# Designing a minibinder against a Pseudomonas Ltp-like protein

The target was a putative host cell surface-exposed lipoprotein from Pseudomonas that contains an Ltp-like helix-turn-helix (HTH) region.

Target sequence: MDFVKTVMAAALFAAMPAWAGEMTGPQANAVRSANEYLAGQSFSKKGLIRQLSSSYGEGYELADATVAVNSLRVDWYRQAVLSAKDYLAGQSFSRTGLIRQLSSSNGSDFEQADATAAVDSLNVDWNEQAARSAQDYLKSQGFSCKGMIRQLSSSAGEGFTQSQAEYGAKQAGAC

Starting 65-residue minibinder: MNRDVLIKHLGLVFALKGSKAFQKMTEEEKDKVLEELVEEFEKELDKNDPDYEFALEQMKKFAKQ

A model of the two together, with the target as the first chain:
Amino acid sequence: MDFVKTVMAAALFAAMPAWAGEMTGPQANAVRSANEYLAGQSFSKKGLIRQLSSSYGEGYELADATVAVNSLRVDWYRQAVLSAKDYLAGQSFSRTGLIRQLSSSNGSDFEQADATAAVDSLNVDWNEQAARSAQDYLKSQGFSCKGMIRQLSSSAGEGFTQSQAEYGAKQAGAC
Amino acid sequence: MNRDVLIKHLGLVFALKGSKAFQKMTEEEKDKVLEELVEEFEKELDKNDPDYEFALEQMKKFAKQ
Repeated sequence: MDFVKTVMAAALFAAMPAWAGEMTGPQANAVRSANEYLAGQSFSKKGLIRQLSSSYGEGYELADATVAVNSLRVDWYRQAVLSAKDYLAGQSFSRTGLIRQLSSSNGSDFEQADATAAVDSLNVDWNEQAARSAQDYLKSQGFSCKGMIRQLSSSAGEGFTQSQAEYGAKQAGAC
Repeated sequence: MNRDVLIKHLGLVFALKGSKAFQKMTEEEKDKVLEELVEEFEKELDKNDPDYEFALEQMKKFAKQ
């Protein structure tokens, strides 16, 4: 029954996933492009796929970009940490605001769990962030004490906790 | 709300700065592209929203980083 064993072995080989043994020319090029992007900036997995497949990016076929990025050995949590640091260098955020910036599909598109863990790993002084936000608001317009606290603590606004908003408003001089 | 518009455009600036095309630009070309992006962002803001001035200033500040 050597023929049956040969056929079964061939069927087992045919069941191997394509990405495990072979990569197409476009997929290999997409891997090269992905590595070049990661050398210049942090990305989420979905964000990198979008960068490769967008008509404003490299224009790879979505399937090729997806195979390429999935083949990478990237610590996406570490990428979220790097992105969180870059956002904080550019402006102030509440904890929930930074998580939302990182995880929103319109933002950086990180997985919620990675965004949350990354933000919490940074040991940010959220009181100081609230103070910076309050100072920036006062540069733009006048606020009452109660108005500033509401703006800082509202989920539709900055999303600080009540105590963080009170601290920030006081430090900035609105209270 | 202007906060959602800000999230989108902060993400766009972040992605633009990581692009090969942007990284190859001169500093003058980078400044022009970022100014145009800030102008497009301002067109999407609701001027009647109380956070209009804050959102605009945050975007300008982030673009200059």

Every structure here was computed, and every gain, loss or neutral effect is an estimate, not a measurement.

## Helix 1 at the target's Arg100 and Gln101

The first variant carried I7F. In the binder's helix 1, Ile7 lay against the target's Arg100 and Gln101, with a backbone hydrogen bond to the latter. The change was predicted to be tolerated, and the starting design remained the reference. Phe7 kept those contacts and also reached the target's Ser104 and Asn106, so there seemed to be room for a ring but little reward for it.

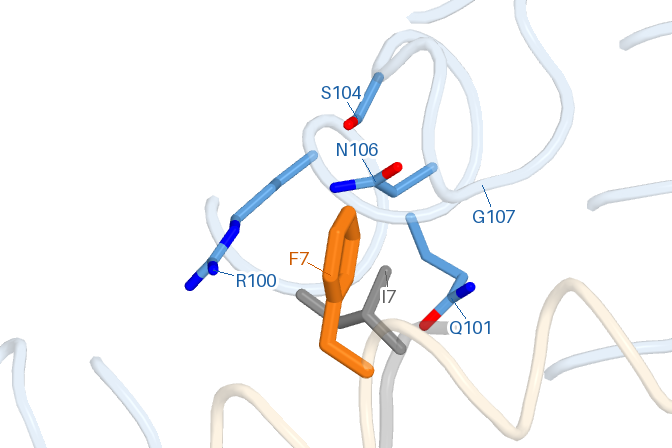
I7F beside target residues Arg100, Gln101, Ser104 and Asn106, with the old side chain in gray, the new one in orange and the target's residues in blue. Here and below, any dashes link polar atoms that lie close in one sampled model; only those that persist from model to model count as bonds in the text.

I7Q put a polar side chain at the same spot against the target's Arg100 and Gln101. Predicted affinity hardly moved. Gln7 preserved the packing and the backbone bond while adding hydrogen bonds to the target's Arg100 and Ser104. Such bonds may only repay the cost of taking water away from the polar groups involved.

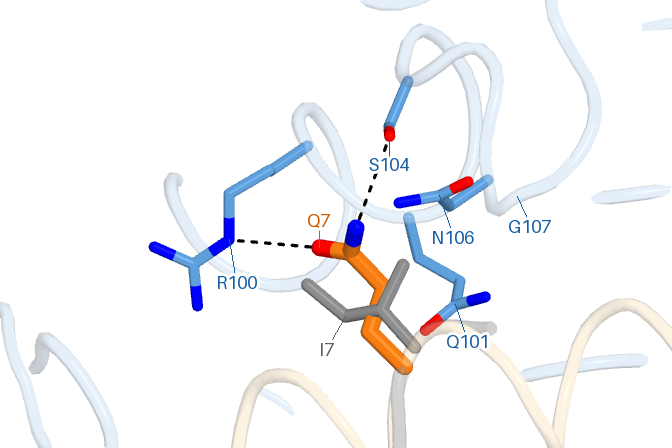
I7Q with the target's Arg100, Gln101 and Ser104.

## Helix 4 and the C-terminus

Q65N shortened the binder's terminal residue, which had rested on the target's Gly90 and hydrogen-bonded to the backbone of Ala89. The variant came out level in the prediction. Asn65 stayed on Gly90 without the hydrogen bond, suggesting that this bond contributed little.

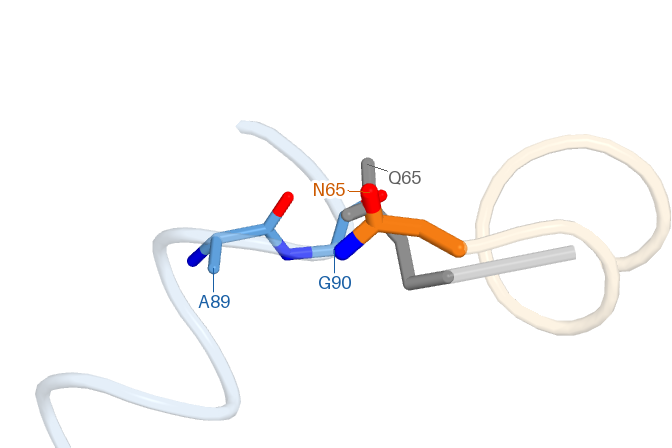
Q65N near the target's Ala89 and Gly90.

E57Q removed a negative charge from helix 4, where Glu57 only grazed the target's Ser140. It was predicted to be neutral. Gln57 was just as peripheral, which probably explains why the charge made no clear difference.

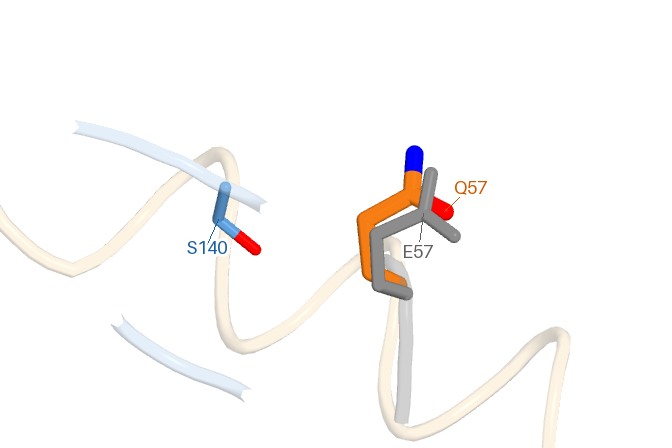
E57Q next to the target's Ser140.

The next variant combined K8H, F54T and K61N. Lys8 in helix 1 brushed the target's Asn106. In helix 4, Phe54 lay across the target's Asp136, Tyr137 and Glu158, and Lys61 formed a salt bridge with Asp136. The set was predicted to be tolerated, and the reference stayed. His8 settled against Asn106, while Thr54 kept Asp136 and Tyr137 but lost Glu158. The salt bridge disappeared, as did the hydrogen bond from the binder's Gln58 to Asp136. Gains and losses may have cancelled, but the three effects could not be separated.

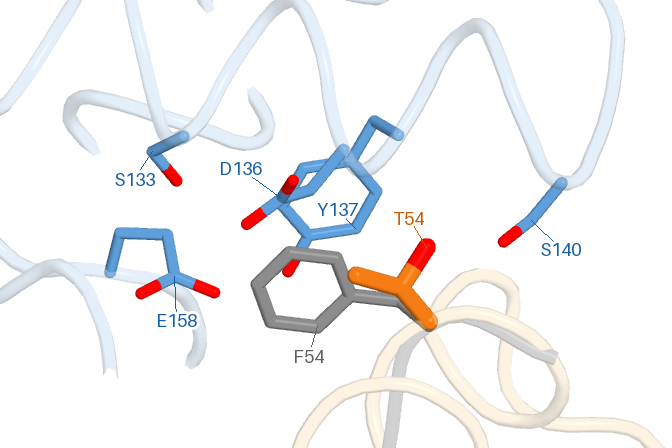
F54T with the target's Asp136, Tyr137 and Glu158.

E53K reversed a charge in helix 4, where Glu53 had only marginal contact with the target's Ser140 and Gln141. Predicted affinity increased, and this variant became the reference. Lys53 itself merely skimmed Ser140, although the binder's Asp51 gained a hydrogen bond to the target's Gln151, and its Leu10 met the target's Gln91. Direct contacts at position 53 did not explain the gain. Possibly a positive charge suited a helix that faced the target's acidic Asp136 and Glu158.

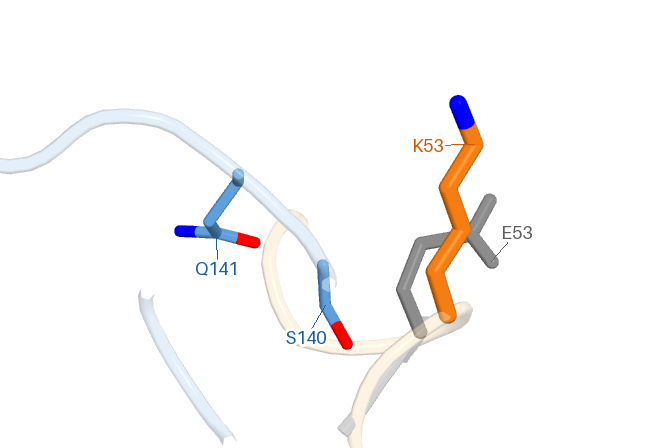
E53K beside the target's Ser140 and Gln141.

## Around the target's Tyr87 and Glu158

R3Y, F14Y and K61E were made together. In helix 1, Arg3 formed a salt bridge with the target's Glu158, while Phe14 sat against the target's Gln41, Ser83, Asp86 and Tyr87 and made a backbone hydrogen bond to Gln41. Lys61 paired with the target's Asp136. The variant came out far behind in the prediction.

New hydrogen bonds did form, from Tyr3 to the target's Tyr137 and Glu158 and from Tyr14 to its Ser42, Ser83 and Asp86. But both salt bridges were gone, along with the bond from the binder's Gln58 to Asp136. Placing Glu61 near an aspartate could have added repulsion, though no single change could be blamed.

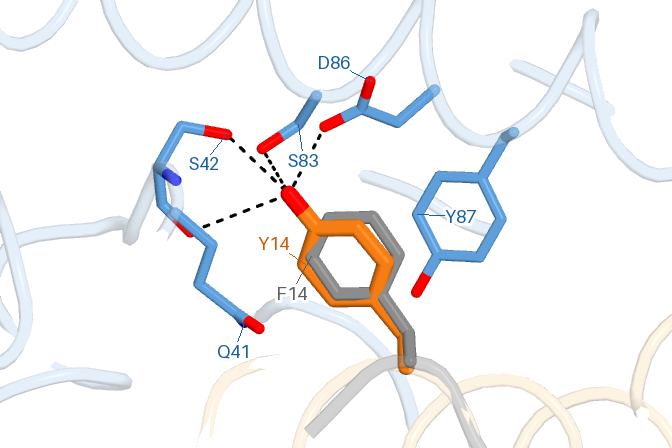
F14Y among the target's Gln41, Ser42, Ser83, Asp86 and Tyr87.

F62H altered a helix 4 ring that rested on the target's Tyr87 and Gly90. It was predicted to impair binding. His62 left both residues to contact and hydrogen-bond with the target's Gln91. Glycine has no side chain and leaves a flat patch of helix, which a nonpolar phenyl ring probably covered better than a smaller, polar imidazole.

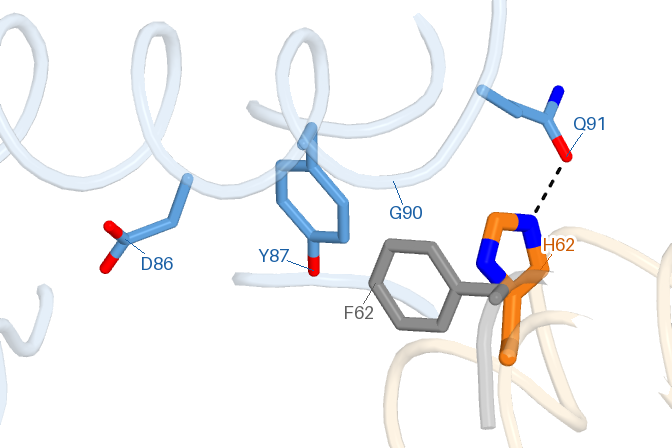
F62H with the target's Tyr87, Gly90 and Gln91.

R3Q replaced the binder arginine that paired with the target's Glu158. This variant underperformed in silico. Gln3 hydrogen-bonded to the backbone of the target's Ala156 instead, and a neighboring salt bridge between the binder's Asp4 and the target's Arg100 was also lost. In this setting, the new bond apparently did not make up for the missing charge pairs.

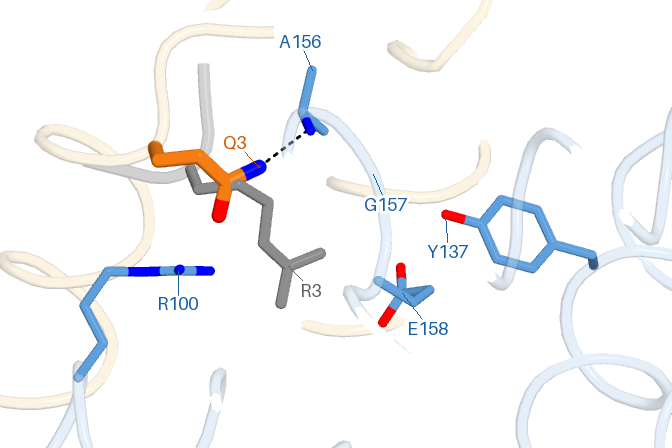
R3Q near the target's Arg100, Ala156 and Glu158.

## The middle of helix 1

L10R introduced a long, charged side chain where the binder's Leu10 nestled against the target's Gln91, Phe93 and Gln101. The change was predicted to be advantageous, and it joined Lys53 in the new reference. Arg10 lay against the target's Tyr87, Phe93 and Gln101 and hydrogen-bonded to both glutamines. The binder's Ala15 also gained a backbone bond to the target's Gln51, although its Phe14 and Phe62 lost some packing. Arginine likely suited this mixed site because its stem could stand in for leucine while its tip satisfied the surrounding amides.

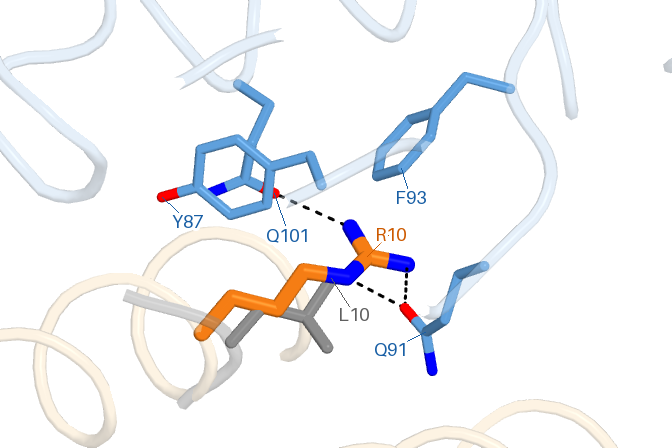
L10R among the target's Tyr87, Gln91, Phe93 and Gln101.

F14N, E40D and K61F came as a group. In this reference, the binder's Phe14 held the target's Gln41 through a backbone hydrogen bond, Glu40 in helix 3 had no lasting contact with the target, and Lys61 bridged to the target's Asp136. Predicted affinity decreased. Asn14 retained the backbone bond and added a hydrogen bond to the target's Tyr87, while Asp40 stayed out of the interface. Phe61 gave up the salt bridge to lie on the target's Gly90, a plausible but unisolated source of the loss.

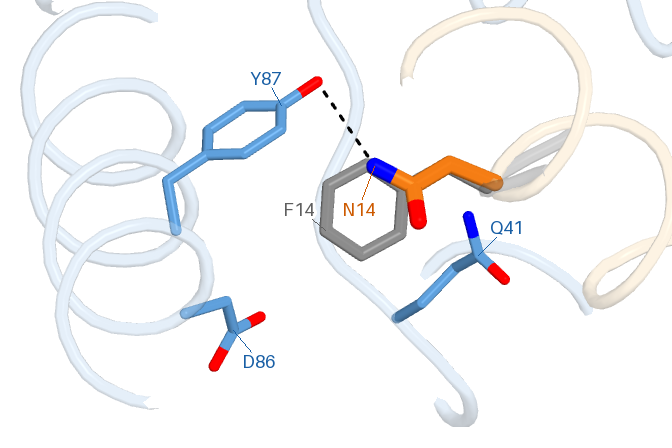
F14N with the target's Gln41, Asp86 and Tyr87.

## The binder residues facing Gly90

Q65R added a positive charge at the binder's end, where Gln65 leaned on the target's Gly90. It came out behind in the prediction. Arg65 kept that contact and even formed a salt bridge with the target's Asp86, so the contacts offered no clear explanation. An exposed charge pair on a mobile terminus may simply be worth little.

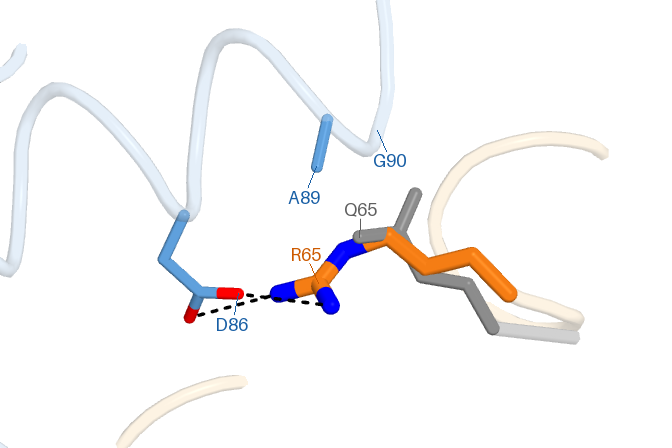
Q65R near the target's Asp86, Ala89 and Gly90.

Another variant joined Q65R to L12R and the reversion K53E. Leu12 in helix 1 made no persistent target contact, Lys53 skirted the target's Ser140 and Gln141, and Gln65 touched its Gly90. The combination was predicted to be damaging. Arg12 found no partner, Glu53 stayed peripheral, and Arg65 rested on the target's Ala89 and Gly90 with no salt bridge. The binder's Arg10 also lost the target's Tyr87. The result fitted the earlier preferences for Lys53 and Gln65 but revealed little about position 12.

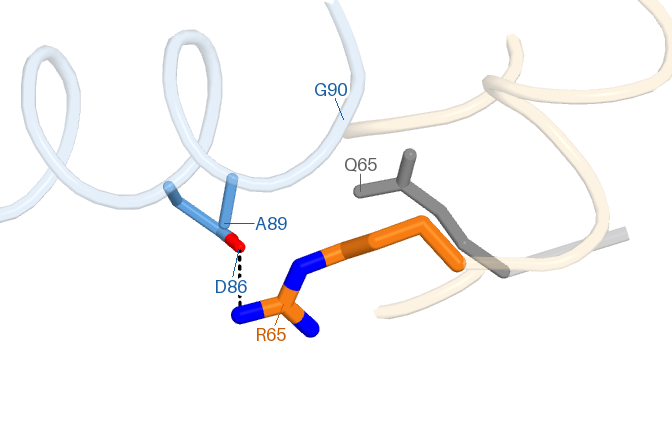
Q65R, as part of a triple change, beside the target's Asp86, Ala89 and Gly90.

K61Y changed only the helix 4 lysine that paired with the target's Asp136. Predicted affinity decreased sharply. Tyr61 lost the salt bridge and scarcely reached the target's Gly90. This was the cleanest evidence in favor of Lys61. However, the earlier variant containing Asn61 had held level without the bridge, so the penalty may also have reflected a poorly accommodated ring, or the other changes may have compensated in that earlier case.

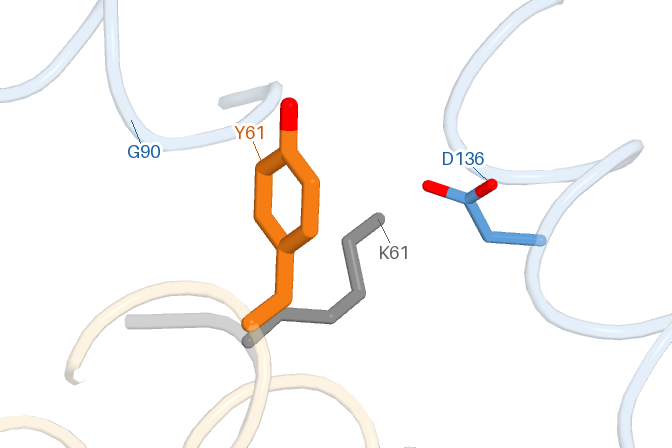
K61Y with the target's Gly90 and Asp136.

## Helix 1, its adjoining loop and the chain ends

R10F, S19F and E40D were tested together. The binder's Arg10 contacted the target's Tyr87 and Phe93 and hydrogen-bonded to its Gln91 and Gln101. Ser19, in the loop after helix 1, lightly touched the target's Tyr37, Gln51 and Tyr56, and Glu40 lay outside the interface. The variant underperformed by a wide margin in silico.

Phe10 sat against Gln91, Phe93 and Gln101 but could not supply arginine's hydrogen bonds. Phe19 spread over Tyr37, Gln51, Tyr56 and the target's Gly57, and Asp40 remained uninvolved. Losing the polar tip at position 10 probably hurt, though the bulk at position 19 may have contributed too.

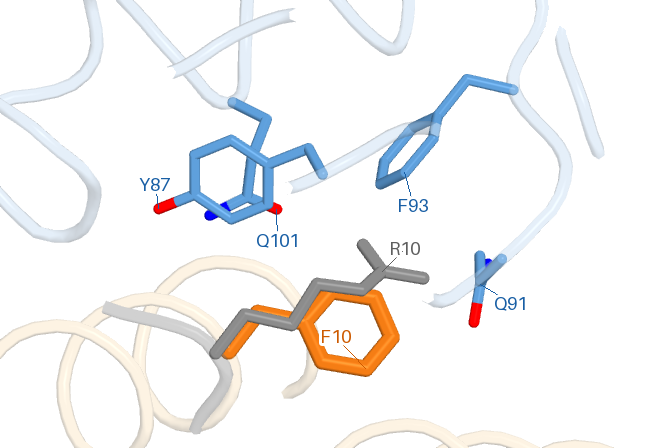
R10F among the target's Tyr87, Gln91, Phe93 and Gln101.

Q65E gave a negative charge to the terminal binder residue resting on the target's Gly90. It was predicted to impair binding. Glu65 stayed on Gly90, but the binder's Gln58 and Phe62 lost their contacts with the target's Gln91, even as some packing appeared elsewhere. Repulsion from the target's Asp86 was possible. Since arginine had also lost ground and asparagine had not, a neutral amide seemed the better fit.

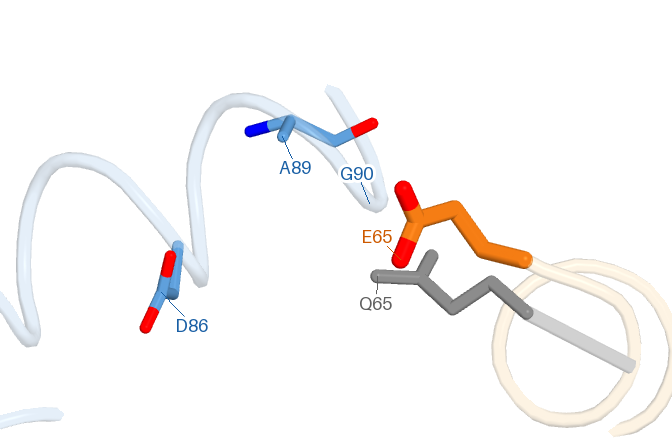
Q65E near the target's Asp86, Ala89 and Gly90.

I7F and Q65R next appeared alongside L12V. The binder's Ile7 lay against the target's Arg100 and Gln101, Leu12 had no stable target partner, and Gln65 sat on the target's Gly90. The prediction put this variant far behind the reference. Phe7 extended to the target's Ser104, Asn106 and Gly107, Val12 stayed clear of the target, and Arg65 touched its Ala89 and Gly90. Backbone bonds from the binder's Ala15 and Gln58 to the target's Gln51 and Gln91, respectively, were lost. The drop exceeded that of Q65R alone. Valine favors helices less than leucine does and may have unsettled helix 1, but it was not tested separately.

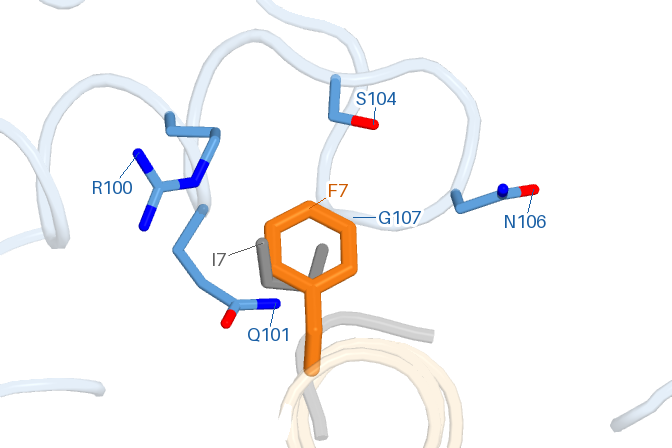
I7F, as part of a triple change, with the target's Arg100, Gln101, Ser104, Asn106 and Gly107.

R3Q was then combined with F14M and D51N. The binder's Arg3 touched the target's Gly157 and paired with its Glu158, and Phe14 made a backbone bond to the target's Gln41. Asp51, in the loop before helix 4, only brushed the target's Tyr137 and Gln151. This variant came out ahead in the prediction and became the reference.

Gln3 lay against the target's Arg100 and hydrogen-bonded to the backbone of Ala156 and Gly157. Met14 lost the Gln41 bond but fitted against the target's Asp86 and Tyr87, and Asn51 hydrogen-bonded to Gln151. Because R3Q alone had been unfavorable in an earlier reference, either its companions outweighed it or its effect depended on context. None of the three could be credited individually.

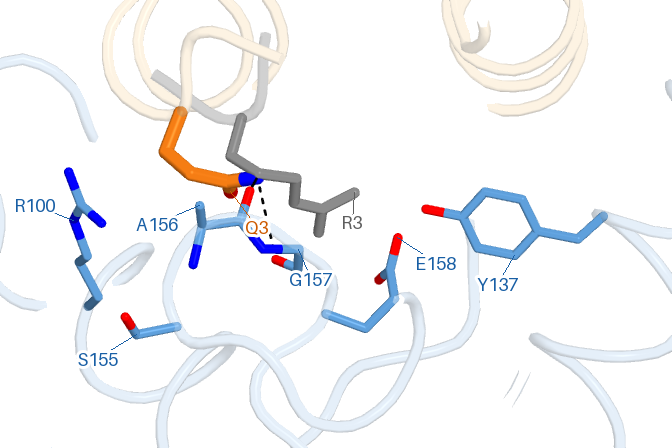
R3Q, as part of a triple change, with the target's Arg100, Ala156, Gly157 and Glu158.

## The resulting design

That variant was the best overall, carrying R3Q, L10R, F14M, D51N and E53K. It came out far ahead of the starting design in the prediction, with a confidently modelled interface.

Final sequence: MNQDVLIKHRGLVMALKGSKAFQKMTEEEKDKVLEELVEEFEKELDKNDPNYKFALEQMKKFAKQ

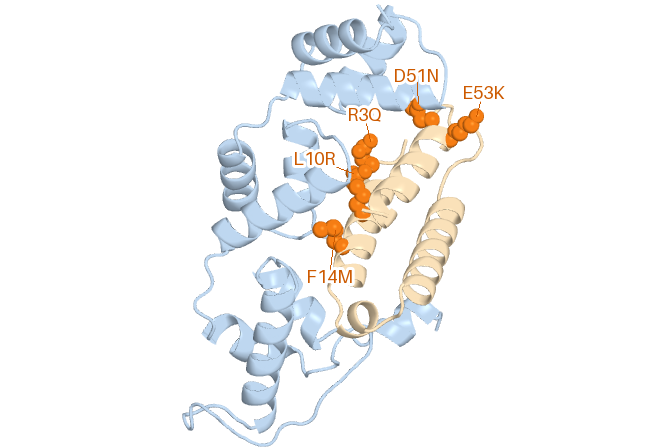
The whole final complex, with the target in pale blue, the binder in pale orange and the side chains that differ from the start as orange spheres.

## What this target wants from a binder

The predictions favor an interface carried by binder helices 1 and 4. On helix 1, the clearest preference is for arginine at position 10, with its stem against the target's Phe93 and its polar tip reaching Gln101. Position 7 accepts isoleucine, phenylalanine or glutamine against the target's Arg100 and Gln101, while the binder's Asp4 pairs with Arg100. Gln3, Met14 and Asn51 are favored as a set, but without those companions, arginine is the safer choice at position 3.

On helix 4, the predictions favor Lys61 opposite the target's Asp136, Phe62 over its Tyr87 and Gly90, and lysine over glutamate at position 53. The binder's Phe54 and Gln58 complete the contact around Asp136, and a neutral amide suits terminal position 65.

The changes to avoid are tyrosine at 61, histidine at 62, and arginine or glutamate at 65. Phenylalanine at 10 and glutamate or phenylalanine at 61 are also suspect, though they were tried only in combinations. Added contacts alone are a poor guide, since several variants gained hydrogen bonds, packing or a salt bridge and still lost predicted affinity.